# A nanobody against the helical face of SiaC

The starting design was a 121-residue nanobody resting its binding loops against a largely helical surface of SiaC, a bacterial protein involved in regulating biofilm formation.

Target sequence: SYPENSYELFGQVIDWVERFLADGQRPLELDLRLLYLNTSSIKAMMDILDLLEEAHQGGRPVSLRWHYDRRNERVAELAEEFREDCSFPFAIPAHDE

Starting nanobody: QVQLQESGGGLVQAGGSLRLSCAASGRILVIKSMGWYRQAPGKERELVATIAYVGKTTYADSVRGRFTIARDNAKNTVYLQMNSLNPEDTAVYYCNAELLDEEYLSRYNYWGQGTQVTVSS

In silico complex, binder last:
Amino acid sequence: SYPENSYELFGQVIDWVERFLADGQRPLELDLRLLYLNTSSIKAMMDILDLLEEAHQGGRPVSLRWHYDRRNERVAELAEEFREDCSFPFAIPAHDE
Amino acid sequence: QVQLQESGGGLVQAGGSLRLSCAASGRILVIKSMGWYRQAPGKERELVATIAYVGKTTYADSVRGRFTIARDNAKNTVYLQMNSLNPEDTAVYYCNAELLDEEYLSRYNYWGQGTQVTVSS
Repeated sequence: SYPENSYELFGQVIDWVERFLADGQRPLELDLRLLYLNTSSIKAMMDILDLLEEAHQGGRPVSLRWHYDRRNERVAELAEEFREDCSFPFAIPAHDE
Repeated sequence: QVQLQESGGGLVQAGGSLRLSCAASGRILVIKSMGWYRQAPGKERELVATIAYVGKTTYADSVRGRFTIARDNAKNTVYLQMNSLNPEDTAVYYCNAELLDEEYLSRYNYWGQGTQVTVSS
């Protein structure tokens, strides 16, 4: 699990994911929550998805849960579009708050 | 405003190869996918290949196994390697990019000017 999403926090998450994937073959189960959508957050998420898909194609067990607020259906619609492009397990759980 | 610059078209003999390139420039915020379409004289524009940001590809049945699409996300550039070309591949090839703006629901498709590919028998 990871802290709330921000531009600076996504930078740390991407670095962490890269190091985790470079070290051994341990499965990666990533939980992310976007509090708001802006261009930087969407771009960072796309970069994370690219890393996960590359690892998955190389045989590494990876999965993602993209958490969103039920009141913000637009986040879910965007996540579903990205999920269609990915081949690893990718859930989009809704939350009330 | 985004601009797409195609290159790599030309005349080639049947059985030959060409590599098309398309670089996106301008204020590029989020490019969801890039791809290639083609239009032969008297025909409708048709999909050739697409590639998502994470590398998922699609190909028209007529080019599967002969064409390979690739993407360099750092350069916002897409490539189309065309092998085993035949005269039926003759067409103007157009680069396409689908972008999401900050509202993410406003989808914009940008098109290049097109590059001619002519395959002689």

Numbering runs sequentially along each chain, without an antibody scheme. All structures and binding outcomes here come from computation rather than experiment.

In CDR1, Val30 lay against the target's Ile42 and Met46, while Lys32 touched its Glu81 and formed a salt bridge with its Asp85. In CDR2, Tyr53 hydrogen-bonded to the target's Lys43 and Asp47 and leaned on Met46 and Asp50. Neighbouring Val54 nestled among the target's Leu49, Asp50, Glu53, Asp85 and Cys86. In CDR3, Tyr104 and Leu105 met the target's Arg74, and Arg107 paired with its Glu81.

Each round made replacements in the baseline, the best nanobody up to that point.

## The acidic patch and the central helix

Round 1 changed lysine 32 to tyrosine and leucine 100 to glycine. Predicted binding trailed the baseline's by a wide margin. No reliable pose emerged, leaving only the old contacts to reason from. Tyrosine cannot reproduce the salt bridge to the target's Asp85, and glycine removes a side chain that grazed its Leu78 and Phe82.

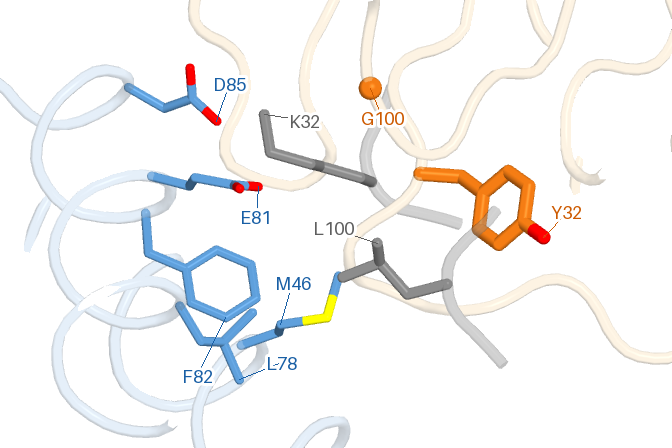
Tyr32 and Gly100 laid onto the earlier pose near the target's Glu81, Phe82 and Asp85, with old side chains gray, new ones orange and target residues blue. These views use one predicted model apiece and draw its polar contacts as dashes; the text goes by what most predictions agree on, which may be fewer bonds.

Round 2 took tyrosine 53 to arginine and valine 54 to threonine. The modelled binder was likely much looser than the baseline. It found no convincing placement. Arginine might seem suited to the nearby acids, but it would also approach the target's Lys43, and threonine would bring a hydroxyl toward its Leu49.

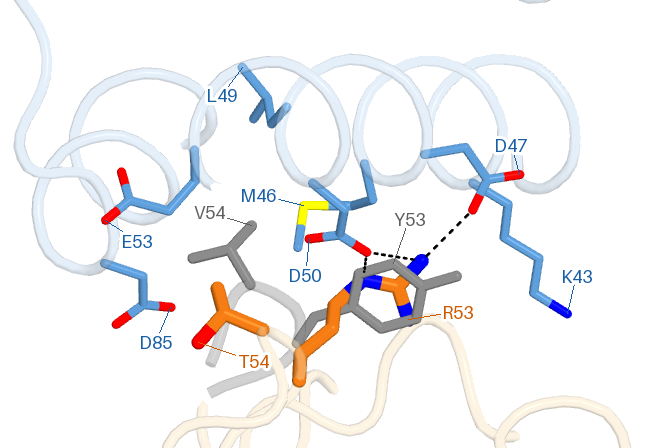
Arg53 and Thr54 with the target's Lys43, Asp47, Leu49 and Asp50.

Round 3 paired lysine 32 to tyrosine with arginine 107 to tyrosine. The predicted advantage went heavily to the baseline. The pose was again uncertain. Both original residues offered positive charge to the target's Glu81 and Asp85 patch, and removing both may have left it poorly complemented.

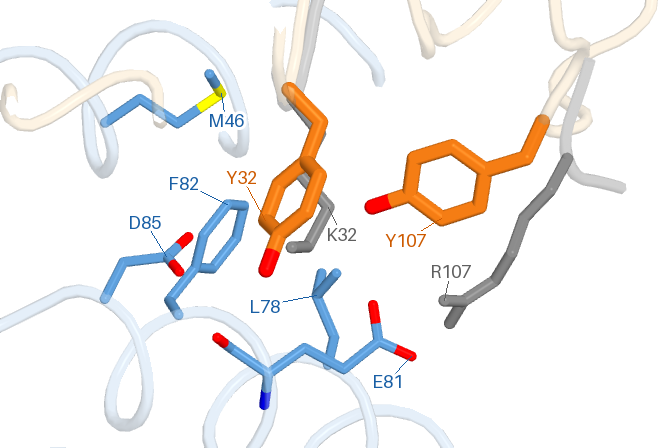
Tyr32 and Tyr107 laid onto the earlier pose beside the target's Glu81 and Asp85.

In round 4, valine 30 went to threonine and valine 54 to lysine. Computed binding fell far below the baseline's. With no dependable pose, I can only infer that polar groups were unwelcome where the valines had covered the target's Ile42, Met46 and Leu49.

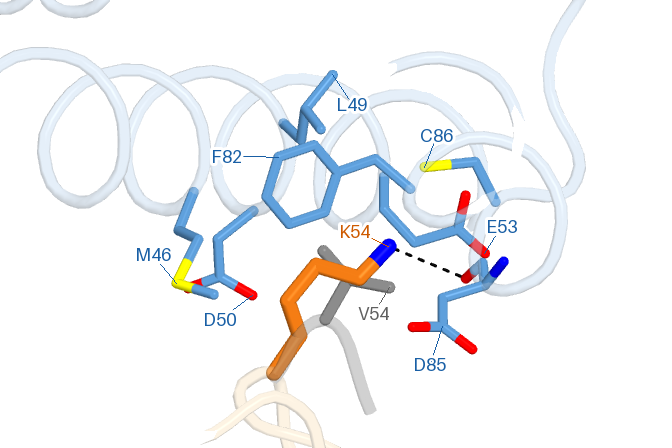
Lys54 among the target's Leu49, Asp50, Glu53 and Asp85.

## The surface around the target's Ile42

Round 5 changed valine 30 to isoleucine and aspartate 101 to glutamate. The variant was predicted to be on par with the baseline, which was kept. Ile30 preserved the contacts with the target's Ile42 and Met46 and reached Thr39, to no evident benefit. Neither acid at 101 engaged the target consistently.

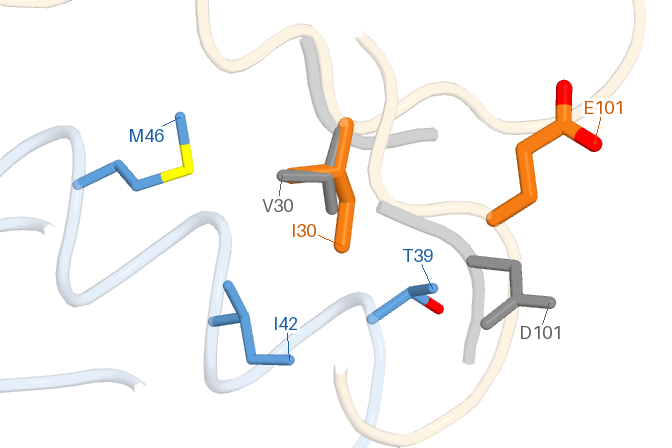
The Ile30 and Glu101 variant near the target's Thr39, Ile42 and Met46.

Round 6 combined valine 30 to isoleucine with tyrosine 104 to proline. The computed comparison was a tie, so the baseline stayed. Ile30 sat as before. Proline gave up the tyrosine's packing on the target's Leu37 and Arg74, while the binder's Leu100 settled against the target's Phe82. The ring at 104 appeared dispensable.

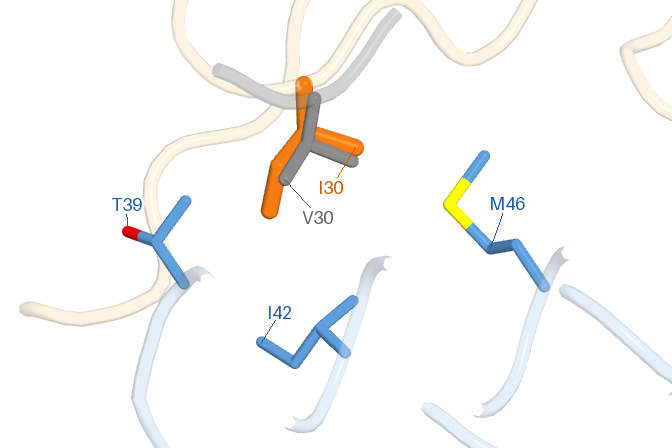
Ile30 with the target's Thr39, Ile42 and Met46.

## CDR2 and the flanking loops

Round 7 took alanine 52 to arginine and leucine 105 to phenylalanine. Predicted binding lagged far behind the baseline. The model could not place the variant with confidence. Ala52 had sat against the target's Asp85, perhaps with no room for arginine despite its attractive charge. Leu105 had rested on the target's Arg74, and this round could not separate the two effects.

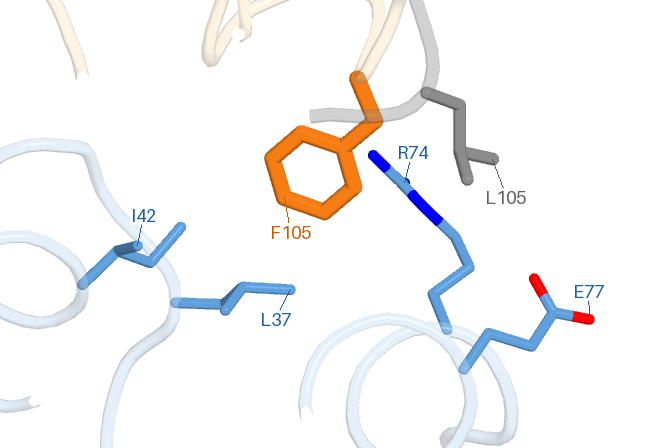
Phe105 near the target's Leu37, Arg74 and Glu77.

In round 8, tyrosine 53 became serine and valine 54 became arginine. The variant was expected to bind much more loosely than the baseline. No trustworthy pose was found. Serine is probably too short for the tyrosine's hydrogen bonds, and arginine, like lysine earlier, may not fit the valine's niche despite the acids around it.

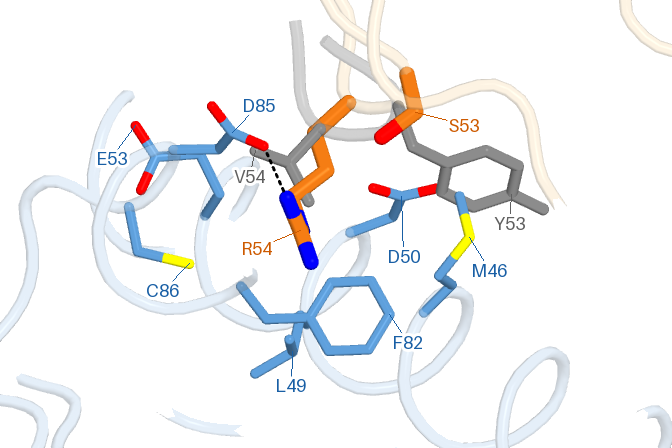
Ser53 and Arg54 with the target's Met46, Leu49, Asp50 and Glu53.

Round 9 changed tyrosine 53 to phenylalanine and leucine 100 to valine. The prediction plainly favored the baseline. Without the hydroxyl, the ring lost its hydrogen bonds to the target's Lys43 and Asp47 and lay against Met46, Leu49 and Phe82. The binder's Val54 lost the target's Asp50, while Val100 rested on its Leu78. I suspect the hydroxyl had held the ring in place.

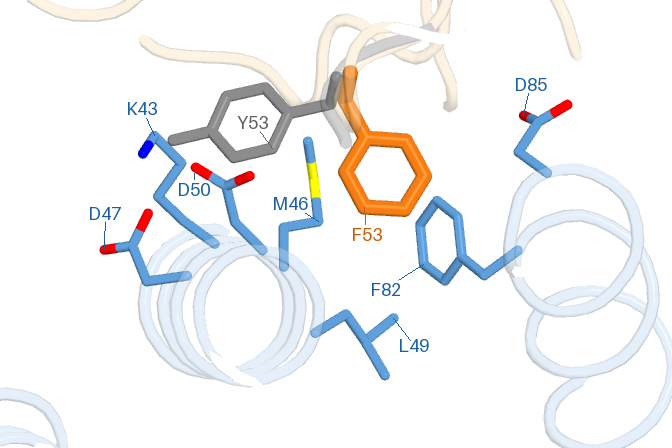
Phe53 among the target's Lys43, Met46, Asp47, Leu49 and Phe82.

Round 10 took tyrosine 53 to threonine and valine 54 to isoleucine. Modelled binding fell short of the baseline's. Thr53 touched only the target's Met46, and Ile54 exchanged the target's Asp50 and Glu53 for Phe82. A new salt bridge from framework Arg71 to the target's Asp50 apparently did not make up for those losses.

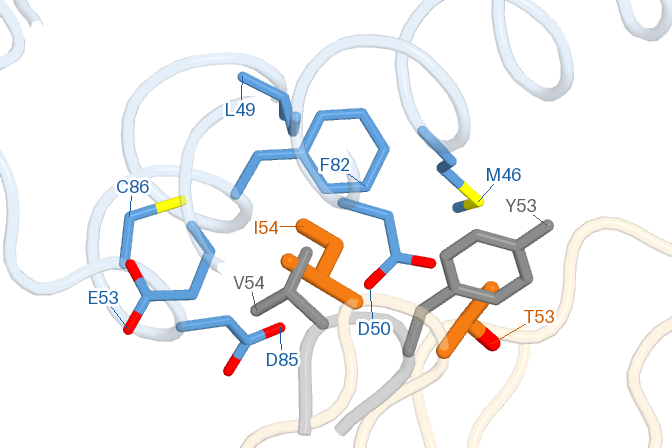
Thr53 and Ile54 with the target's Met46, Leu49, Phe82 and Cys86.

Round 11 tried tyrosine 53 to proline with valine 54 to threonine. The binder was predicted to be far looser than the baseline. Its placement was unresolved. Proline lacks both the ring and hydroxyl that had met the target's central helix, and it could also have bent CDR2.

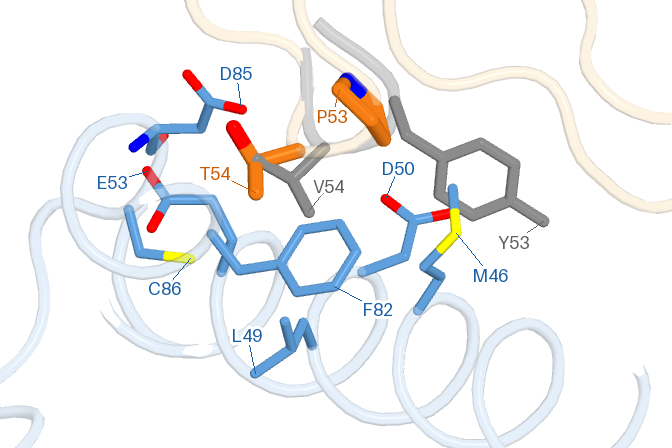
Pro53 and Thr54 laid onto the earlier pose near the target's Met46, Leu49 and Asp50.

## CDR3 and the target's Arg74

Round 12 changed valine 30 to phenylalanine and tyrosine 104 to histidine. The baseline held a clear computed advantage. Phe30 covered the target's Ile42 and Met46 as valine had, while His104 lost its Leu37 and only brushed Arg74. The binder's Glu103 gained a backbone hydrogen bond to that arginine, and Leu105 reached the target's Glu77. Since proline had been tolerated at 104, bulk at 30 is a suspect, though the contacts do not settle it.

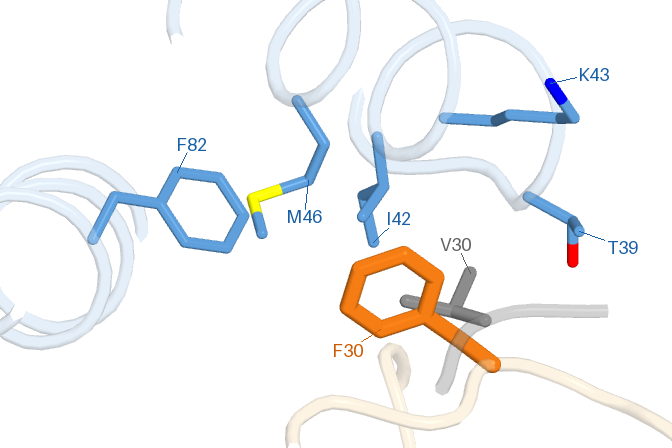
Phe30 beside the target's Ile42 and Met46.

Round 13 took tyrosine 104 to glutamate and arginine 107 to histidine. Predicted binding surpassed the baseline's, and this variant became the new baseline. Glu104 traded packing on the target's Leu37 and Arg74 for a backbone hydrogen bond to Arg74. His107 met the target's Glu81 with a hydrogen bond instead of a salt bridge. An acid near Arg74 is plausible chemistry, but these contacts do not clearly explain the gain or assign it to either replacement.

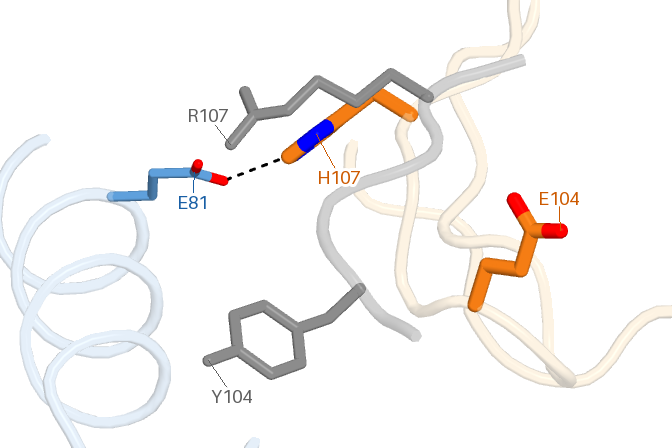
The Glu104 and His107 variant with the target's Glu81, the old binder laid onto the new pose.

Round 14 changed glutamate 102 to valine and leucine 105 to phenylalanine. The modelled binder was likely tighter than the baseline, and both replacements were carried forward. Glu102 had touched the target's Thr39, whereas Val102 lay against Leu37, Asn38 and Ile42. Phe105 kept the target's Arg74 and added Leu37. The binder's Leu100 packed against the target's Leu78, although Glu104 lost its backbone hydrogen bond. Better burial of nonpolar surface probably paid for that loss. With Phe105 accommodated here, Arg52 became the likelier culprit in round 7.

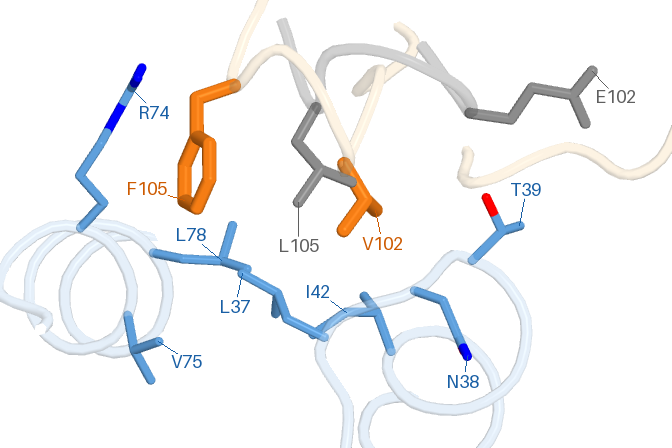
Val102 and Phe105 with the target's Leu37, Asn38, Ile42 and Arg74.

## The nonpolar surface between the helices

Round 15 took valine 30 to proline and leucine 100 to isoleucine. The prediction was a draw, and the baseline stood. Pro30 kept the target's Met46 but exchanged Ile42 for Thr39, while Ile100 touched its Phe82 as well as Leu78. Among other shifts, Lys32 regained a salt bridge to the target's Asp85 that the baseline no longer made, and framework Asn73 lost a hydrogen bond to the target's Asp50. Gains and losses seemed to cancel.

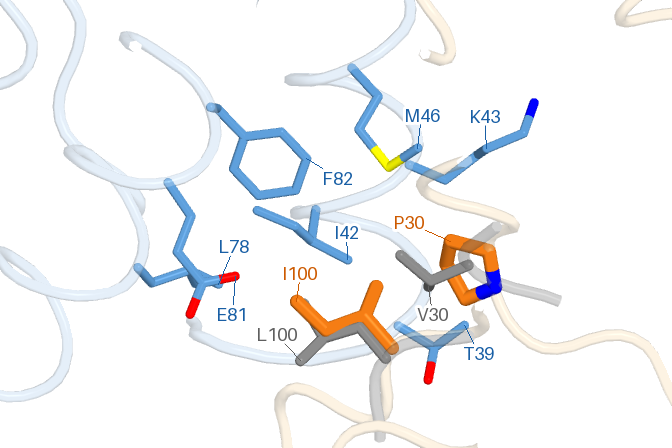
Pro30 and Ile100 with the target's Thr39, Met46, Leu78 and Phe82.

In round 16, lysine 32 went to leucine and valine 102 to aspartate. Computed binding was far behind the baseline's. Leu32 packed on the target's Met46 and Phe82 but gave up the salt bridge to Glu81. Asp102 hydrogen-bonded to the target's Thr39 and abandoned Leu37, Asn38 and Ile42, much as the original glutamate had sat. Both the lost charge pair and the uncovered surface could have contributed.

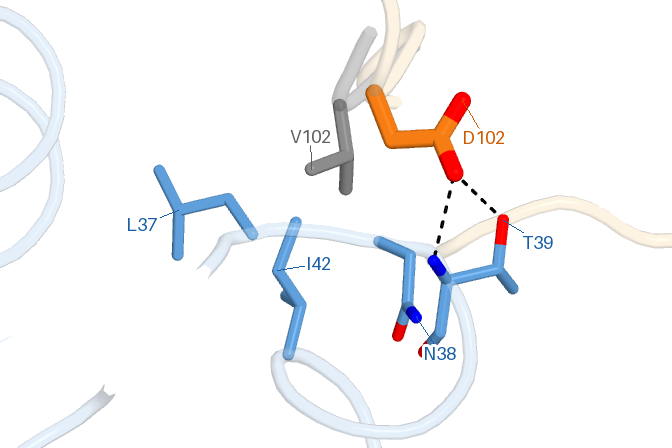
Asp102 near the target's Leu37, Asn38, Thr39 and Ile42.

Round 17 changed valine 54 to glutamine and phenylalanine 105 to proline. The variant was expected to be much looser than the baseline. Gln54 retained only the target's Leu49, while Pro105 left its Leu37 and merely skimmed Arg74 and Glu77. The binder's Val30 also slipped off the target's Met46. New polar contacts, from Lys32 to the target's Asp85 and from the Asp101 backbone to its Arg74, seemed a poor exchange for that packing.

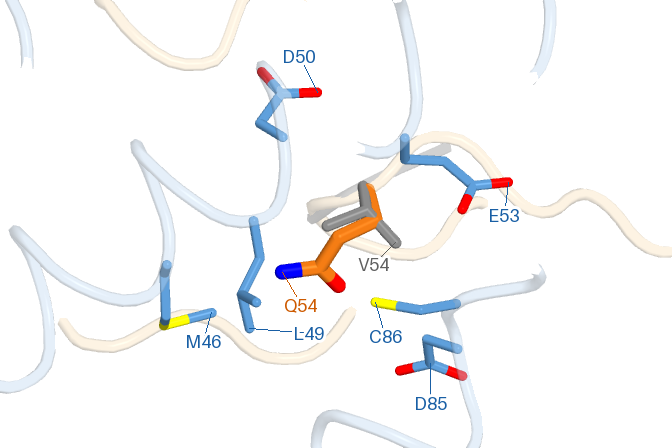
Gln54 among the target's Leu49, Asp50, Glu53 and Asp85.

Round 18 paired isoleucine 31 to leucine with tyrosine 53 to phenylalanine. The predicted advantage lay overwhelmingly with the baseline. Either residue at 31 only grazed the target's Met46. Phe53 again lost the hydrogen bonds to the target's Lys43 and Asp47 and moved toward Leu49 and Phe82, while framework Arg71 and Asn73 both released the target's Asp50. The repeat of round 9's shift points to the missing hydroxyl, although it was never tested alone.

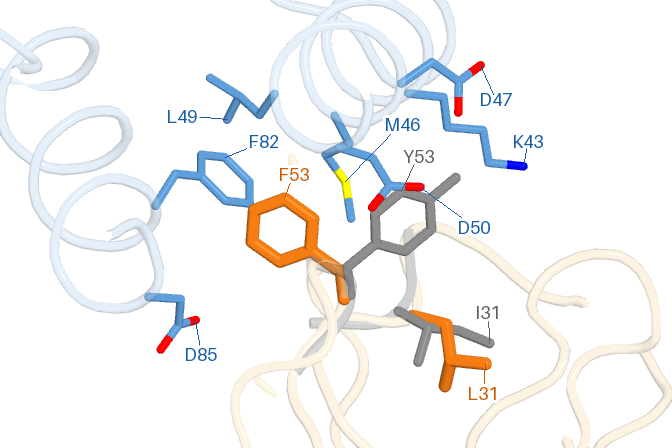
Leu31 and Phe53 with the target's Lys43, Met46, Asp47 and Phe82.

## What SiaC wants from a binder

The best design came from round 14 and carried Val102, Glu104, Phe105 and His107, all in CDR3. Its predicted binding was far better than the start's, with moderate confidence in the modelled interface.

Final nanobody: QVQLQESGGGLVQAGGSLRLSCAASGRILVIKSMGWYRQAPGKERELVATIAYVGKTTYADSVRGRFTIARDNAKNTVYLQMNSLNPEDTAVYYCNAELLDVEEFSHYNYWGQGTQVTVSS

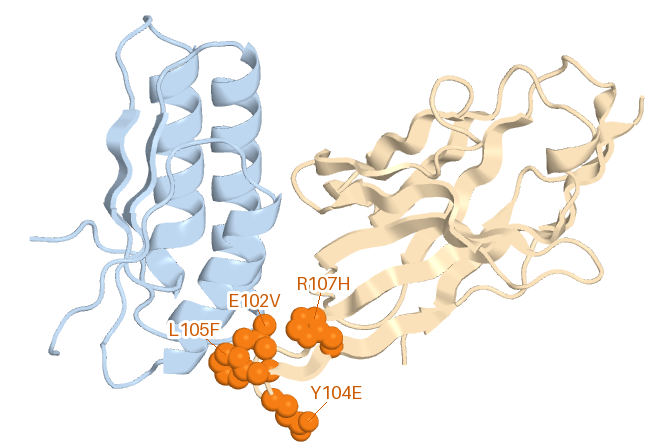
The final complex, with the target pale blue, the binder pale orange and side chains that differ from the start as orange spheres.

Because replacements came in pairs, preferences at single positions remain inferences. The predictions favor a CDR2 with tyrosine at 53, bonding to the target's Lys43 and Asp47, and valine at 54, fitted between its Leu49 and Cys86. Every variant altering either fared worse. Around them, the preferred design kept a small Ala52 against the target's Asp85, Lys56 bonded to its Glu84 backbone, and framework Arg71 and Asn73 on its Asp50.

In CDR1, the models favor a compact nonpolar residue at 30, over the target's Met46, and lysine at 32, facing its Glu81. In CDR3, they favor leucine or isoleucine at 100 against the target's Leu78, with valine at 102 and phenylalanine at 105 covering its Leu37 region. Glutamate at 104 and histidine at 107 were favored together, the histidine bonding to the target's Glu81.

The predictions argue against removing the hydroxyl at 53 or the charge at 32, against an acid at 102, and against long basic side chains at 52 to 54, however inviting the target's nearby acids look.